The target was a MarR family transcriptional regulator from Burkholderiaceae.

Target sequence: MSLYHENFVWPLDMPGLKKLVLCYVAREARLQSSEAELTIREIAFRCGVSDSAVRTYLKELEQDGHITRLVGPGKTVVYRVNLGEAACSA

Starting antibody Fv, numbered sequentially along each chain: VH: QVQLVQSGAEVKKPGSSVKVSCKASGYTFTDYDMEWVRQAPGQGLEWMGIIDPQDGDTRYNQRFKGRVTITADESTSTAYMELSSLRSEDTAVYYCARVNSDLSPALDLWGQGTLVTVSS VL: DIVMTQTPLSLSVTPGQPASISCRSSQSLESESLKDTLHWYLQKPGQSPQLLIYEVSKRASGVPDRFSGSGSGTDFTLKISRVEAEDVGVYYCMQTLREPMTFGQGTKLEIK

A model of the two together, with the target as the first chain:
Amino acid sequence: MSLYHENFVWPLDMPGLKKLVLCYVAREARLQSSEAELTIREIAFRCGVSDSAVRTYLKELEQDGHITRLVGPGKTVVYRVNLGEAACSA
Amino acid sequence: QVQLVQSGAEVKKPGSSVKVSCKASGYTFTDYDMEWVRQAPGQGLEWMGIIDPQDGDTRYNQRFKGRVTITADESTSTAYMELSSLRSEDTAVYYCARVNSDLSPALDLWGQGTLVTVSS
Amino acid sequence: DIVMTQTPLSLSVTPGQPASISCRSSQSLESESLKDTLHWYLQKPGQSPQLLIYEVSKRASGVPDRFSGSGSGTDFTLKISRVEAEDVGVYYCMQTLREPMTFGQGTKLEIK
């Protein structure tokens, strides 16, 4: 769980529910690895959105470079939170 | 016996589409994800995408820019891969392959391959 | 994308002699959450690929113990302690850490 990663999300310009999903993933990320092991159902429950919406937002966040999806066994998915160039230059 | 049997070879013209089938037998179809991998003649292997046959969820290699559609029919234990807007460079053998289910996303069972030839 | 680079691209081995194939990834395959996301396949002449080694070092069912895998980070190795005629074909490494999943370009093994 990492408030460090979450703090990089707040200044991003994106739709509110998509930002909420990214905030949750970033909060659950481990500080050292930036990795969050999460399920679609868990994210949906915590963010108050449908499983389908979570899948869509996560694909968009990955396409935009905010997260990297790592291949997990079964229904478990691991997301690595990318802090981006802002983290490097701050 | 556990196997994946694919549809036969096809010859296609540029701009058309092809749909390759992959029938699973000897195991519970919905317990394992299915991937599609292609191999151009004399070349290496290229990952195309994956489907979870239980809920139809798919992920694709963005190199194909939405030209690939992977589907599954649980009632017939058959996966399908459709590639549209065919080009000559799409000439390849297309494989379906089963993902090892619980501990590793390695491909532990492969279909026999389907040669798709795209020529004018 | 993670680029996988195999060396050598071709090798010719006298039966009974050892062989070694290297696979290098453009990014580390280490993960805190995920185990050993590097696998090896053998494609015998005229056949589909078959799983040989998974999770870096684990032999697939039916694979003889003369095959072994090792490595970590960006550097991985497949070894054959004593090459046999049935071992001819093309060997591919594959990373499954990050989509798109990618293969090495292949190493063709022939008998001298």

All structures and effects on binding described here are a model's predictions, plausible perhaps, but never measured.

## Mutant 1

Heavy-chain S101D with light-chain S31R was strongly disfavored by the calculation, so the starting design remained the current lead. In CDR-L1, Ser31 had hydrogen-bonded to the target's Glu35, while Ser101 in CDR-H3 had only grazed target Gly74. The mutant could not be placed reliably on the target. Arginine may have been too long for the serine's site, but either change could have been responsible.

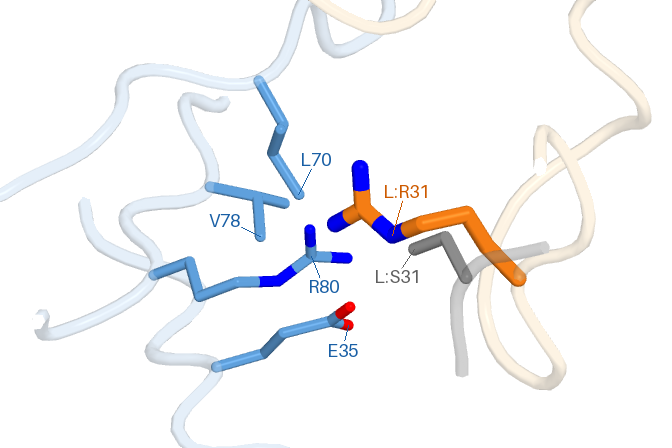
Light-chain S31R laid onto the earlier pose, with the old side chain gray, the new one orange, and target Glu35, Leu70, Val78 and Arg80 blue. Dashes in these pictures mark polar contacts in a single prediction; the discussion ignores those that don't recur across predictions.

## Mutant 2

The calculation was indifferent to heavy-chain R59D with light-chain S33L, and neither was kept. In CDR-H2, Asp59 gave up the arginine's salt bridge to target Glu62 but removed a positive charge beside target Arg69. In CDR-L1, Leu33 lost the serine's side-chain hydrogen bond to target Glu35, kept the backbone one, and extended its packing from target Val78 to Glu35 and Glu37. Gains and losses may have canceled.

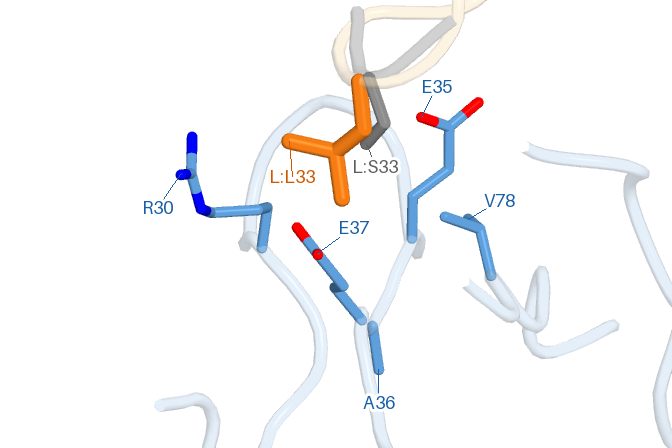
Light-chain S33L beside target Glu35, Glu37 and Val78.

## Mutant 3

Light-chain S31R and T96E together were heavily disfavored and were dropped. Thr96 in CDR-L3 had made only marginal contact with target Val71, and no dependable binding geometry emerged for the mutant. Two similar results sharing S31R cast suspicion on replacing the small hydrogen-bond partner of target Glu35, although that change was never tested alone.

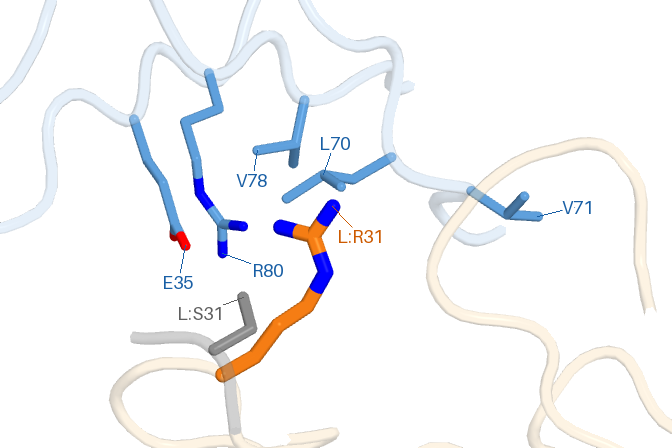
Light-chain S31R superimposed on the earlier pose, with target Glu35, Leu70, Val71 and Arg80.

## Mutant 4

Heavy-chain L103W with light-chain S33M was favored by the calculation and became the current lead. Met33 kept the backbone hydrogen bond to target Glu35 and lay against target Arg30, Glu35, Ala36, Glu37 and Val78. A flexible nonpolar side chain can cover the carbon stems of charged residues as well as hydrophobic ones.

In CDR-H3, Trp103 brushed target Pro73 and Gly74, where leucine had made no lasting contact, and heavy-chain Ser101 gained a backbone-to-backbone hydrogen bond with Gly74. Either change, or both, could have supplied the benefit.

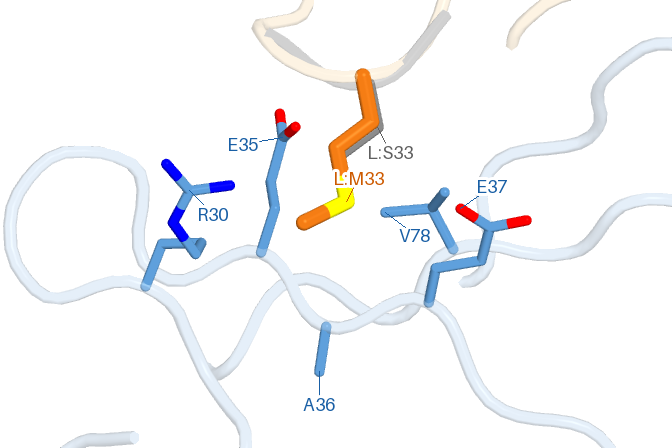
Light-chain S33M among target Arg30, Glu35, Ala36, Glu37 and Val78.

## Mutant 5

Heavy-chain R59Y was neither favored nor disfavored, and Arg59 stayed. Tyrosine lost the salt bridge to target Glu62, but rested against target Lys59 and Arg69 and hydrogen-bonded to the latter. The salt bridge thus appeared replaceable, perhaps because arginine paid for it by sitting near a like charge.

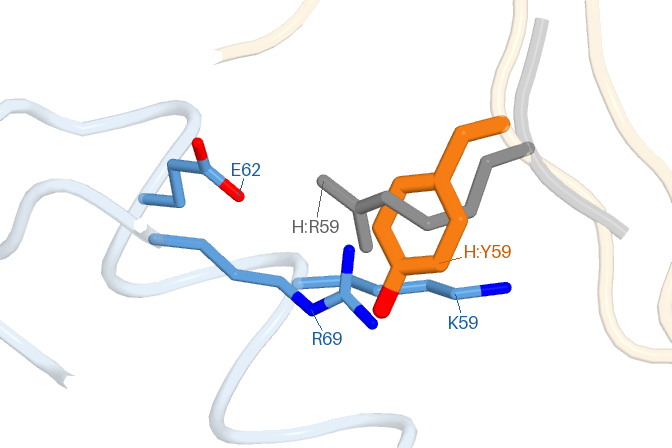
Heavy-chain R59Y with target Lys59, Glu62 and Arg69.

## Mutant 6

The calculation strongly disfavored heavy-chain R59F with light-chain M33Y, and the current lead stood. No trustworthy pose was available to show what became of the old contacts. Phenylalanine could offer neither arginine's salt bridge nor tyrosine's hydrogen bond, and a rigid ring may have fitted poorly where Met33 had spread over the target. The two effects could not be separated.

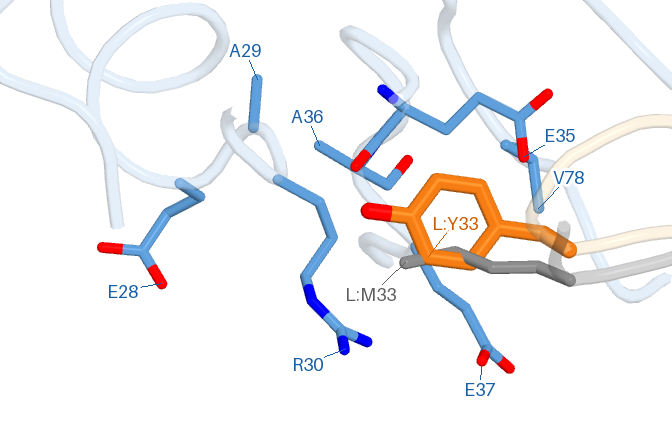
Light-chain M33Y overlaid on the earlier pose, near target Arg30, Glu35, Glu37 and Val78.

## Mutant 7

Heavy-chain T58E and W103Y, combined with light-chain S31E, were disfavored and set aside. Glu31 reached target Leu70 and formed a salt bridge with target Arg80, but brought a negative charge close to the serine's former partner, Glu35. Light-chain Glu32 lost its backbone hydrogen bond to that residue, and Met33 lost contact with target Ala36 and Glu37, suggesting that repulsion had unsettled the loop.

In the heavy chain, Glu58 lacked the threonine's backbone hydrogen bond to target Lys59, another possible cost. Tyr103 remained as peripheral as tryptophan.

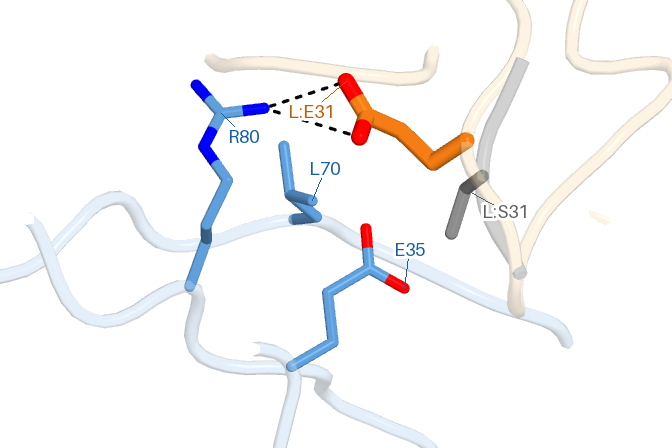
Light-chain S31E with target Glu35, Leu70 and Arg80.

## Mutant 8

Heavy-chain D102I, in CDR-H3, was disfavored by the calculation and was not retained. Aspartate had skimmed target Pro73, and isoleucine only skimmed Pro73 and Gly74. These faint contacts did not explain the result.

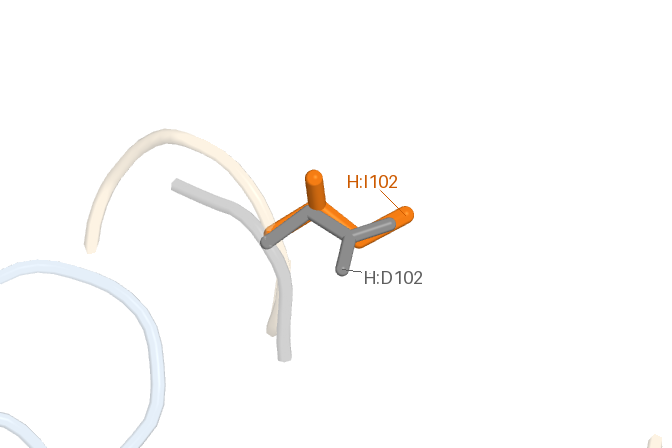
Heavy-chain D102I, with no target residue near enough to be drawn.

## Mutant 9

The calculation favored heavy-chain D33K and P105N with light-chain M33L, and all three passed into the current lead. In CDR-H1, Lys33 exchanged the aspartate's salt bridge to target Lys75 for a hydrogen bond to the backbone of target Gly74. In CDR-H3, Asn105 replaced proline's packing against target Val71 and Gly72 with a hydrogen bond to the Gly72 backbone.

Light-chain Leu33 covered less than methionine, but retained target Glu35, Ala36 and Val78, along with its backbone hydrogen bond. Glycine leaves the main chain accessible, so the new polar partners plausibly helped, though no single change could be credited.

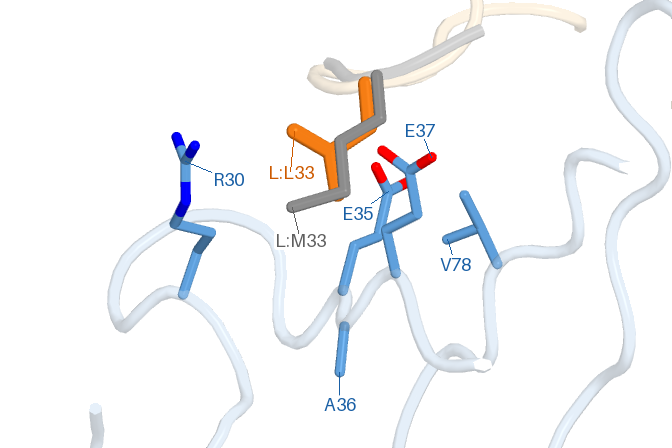
Light-chain M33L beside target Glu35, Ala36 and Val78.

## Mutant 10

Heavy-chain Q54D with light-chain L34F and M101D was disfavored, leaving the current lead unchanged. Target Lys75 switched partners: it lost its hydrogen bond to heavy-chain Gln54 and its salt bridge to heavy-chain Asp52, pairing instead with light-chain Asp101 and heavy-chain Glu35. The packing of Met101 against target Val71 also disappeared.

Phe34 kept target Gly72 and Val78 but traded Leu70 and Val71 for Pro73. The new salt bridges apparently did not repay the combined disruption.

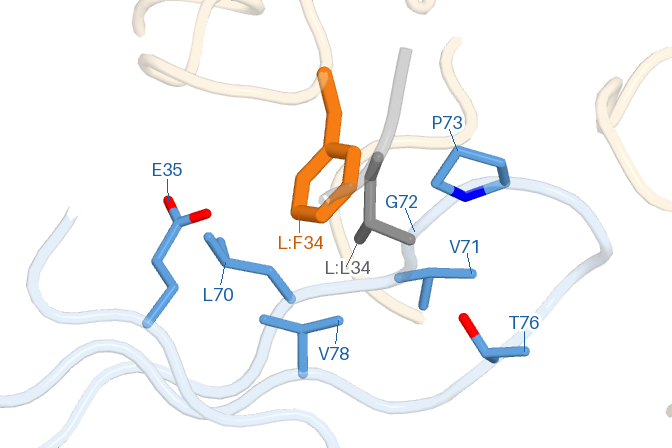
Light-chain L34F among target Leu70, Val71, Gly72, Pro73 and Val78.

## Mutant 11

Light-chain E99D, in CDR-L3, was disfavored by the calculation, so glutamate was kept. Aspartate preserved the salt bridge to target Arg69, but both it and light-chain Met101 lost contact with target Val71, while heavy-chain Arg59 shifted its packing from Arg69 to Val71. Charge alone seemed insufficient here: glutamate's extra methylene probably let it serve both target residues.

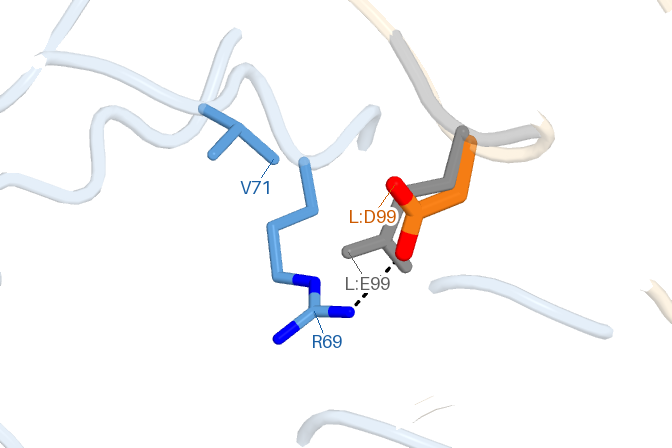
Light-chain E99D with target Arg69 and Val71.

## Mutant 12

Pairing heavy-chain R59F and S104D gave a disfavored mutant that went no further. Neither new residue held a stable contact, whereas Arg59 had engaged target Glu62 and Arg69, and Ser104 had lightly touched target Pro73. Light-chain Arg98 took over the salt bridge to Glu62. Unlike tyrosine earlier, phenylalanine did not stay against Arg69, possibly for want of a hydroxyl, but Asp104 may also have been costly.

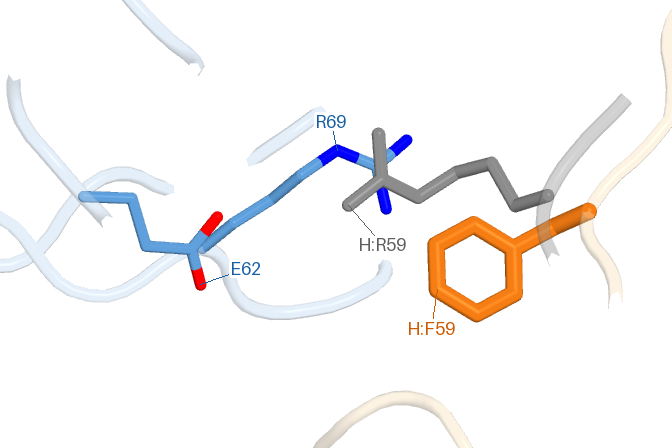
Heavy-chain R59F with target Glu62 and Arg69.

## Mutant 13

Light-chain L34V made no real difference to the calculation and was not adopted. The shorter CDR-L1 side chain still met target Gly72 and Val78 but no longer reached Leu70 or Val71. Those contacts were evidently dispensable, or valine's branched shape compensated for their loss.

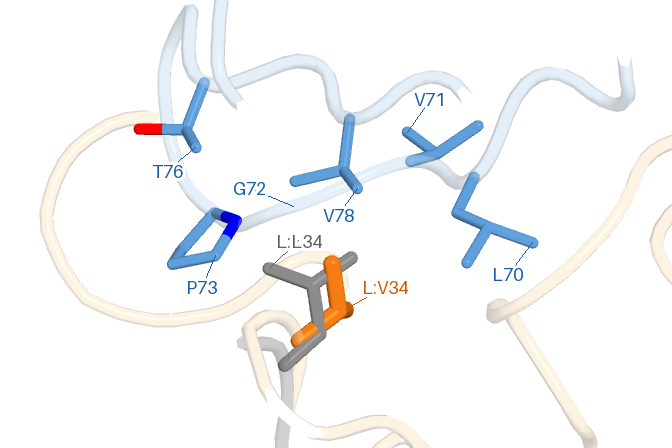
Light-chain L34V near target Leu70, Val71, Gly72 and Val78.

## Mutant 14

The calculation disfavored heavy-chain D52Y, and Asp52 remained in CDR-H2. Tyrosine leaned against target Lys75 where aspartate had formed a salt bridge. Added contacts elsewhere, including a hydrogen bond from heavy-chain Lys33 to the backbone of target Gly72, did not compensate. This suggested that Lys75 was better served by a countercharge than by a ring.

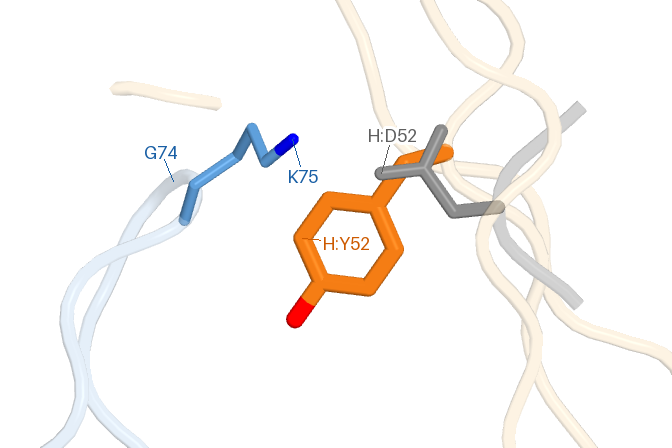
Heavy-chain D52Y beside target Gly74 and Lys75.

## Mutant 15

Light-chain R98P was disfavored and discarded. Arginine had rested against target Thr68, while proline made only glancing contact with target Arg69 and Leu70. Besides losing that packing, proline may have constrained CDR-L3 next to Leu97, whose backbone hydrogen-bonded to that of target Val71.

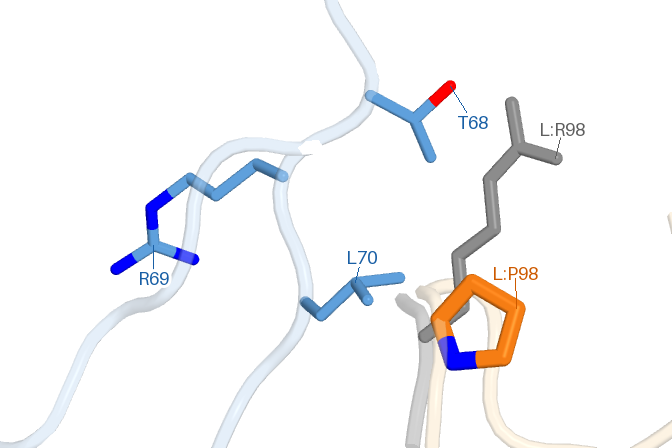
Light-chain R98P with target Thr68, Arg69 and Leu70.

## Mutant 16

Light-chain L34I was favored by the calculation and became the current lead. Isoleucine touched the same target residues as leucine, namely Leu70, Val71, Gly72 and Val78, so the contacts alone did not account for the gain. It may have combined valine's branching near the backbone with enough length to cover the whole patch.

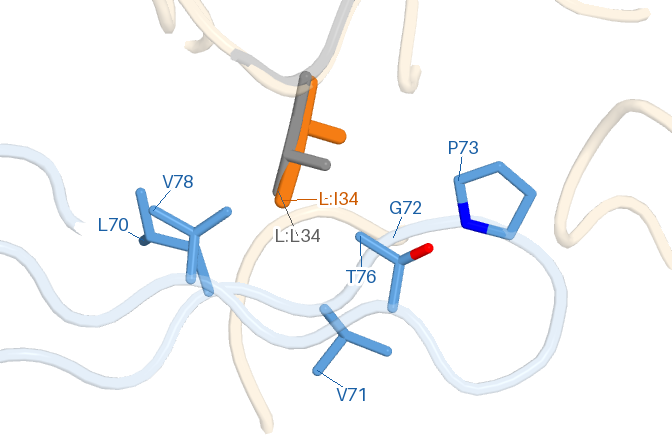
Light-chain L34I against target Leu70, Val71, Gly72 and Val78.

## The resulting design

Mutant 16 was the best overall and was strongly favored over the start by the calculation. It carried heavy-chain D33K, L103W and P105N, and light-chain S33L and L34I.

Final sequence: VH: QVQLVQSGAEVKKPGSSVKVSCKASGYTFTDYKMEWVRQAPGQGLEWMGIIDPQDGDTRYNQRFKGRVTITADESTSTAYMELSSLRSEDTAVYYCARVNSDWSNALDLWGQGTLVTVSS VL: DIVMTQTPLSLSVTPGQPASISCRSSQSLESELIKDTLHWYLQKPGQSPQLLIYEVSKRASGVPDRFSGSGSGTDFTLKISRVEAEDVGVYYCMQTLREPMTFGQGTKLEIK

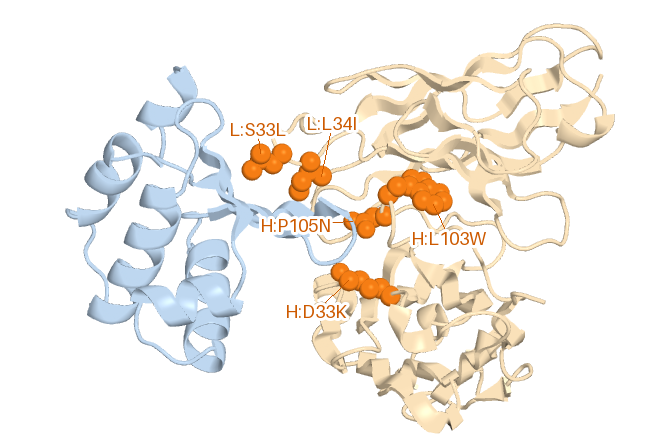
The whole final complex, with the target pale blue, the binder pale orange, and side chains that differ from the start as orange spheres.

The predictions favored a light chain that covered the target's strand residues Leu70, Val71 and Val78 with nonaromatic, nonpolar side chains: leucine or methionine at 33, isoleucine at 34, Leu97 and Met101. Around them, a small Ser31 hydrogen-bonded to target Glu35, Glu32 paired with target Arg30, Arg98 lay against target Thr68, and Glu99 reached both Arg69 and Val71 of the target.

In the heavy chain, they favored an acidic residue at 52 for target Lys75, joined in the final model by Gln54 and Asp55. Hydrogen-bond partners at 33 and 105 for the backbones of target Gly74 and Gly72 were supported only as part of a combination, as was Trp103. Position 59 accepted arginine or tyrosine.

The clearest changes to avoid, each disfavored on its own, were heavy-chain D52Y and D102I and light-chain E99D and R98P. Charged residues at light-chain 31, aromatic rings at light-chain 33 or 34, and phenylalanine at heavy-chain 59 appeared only in disfavored combinations, so the predicted case against them was less certain.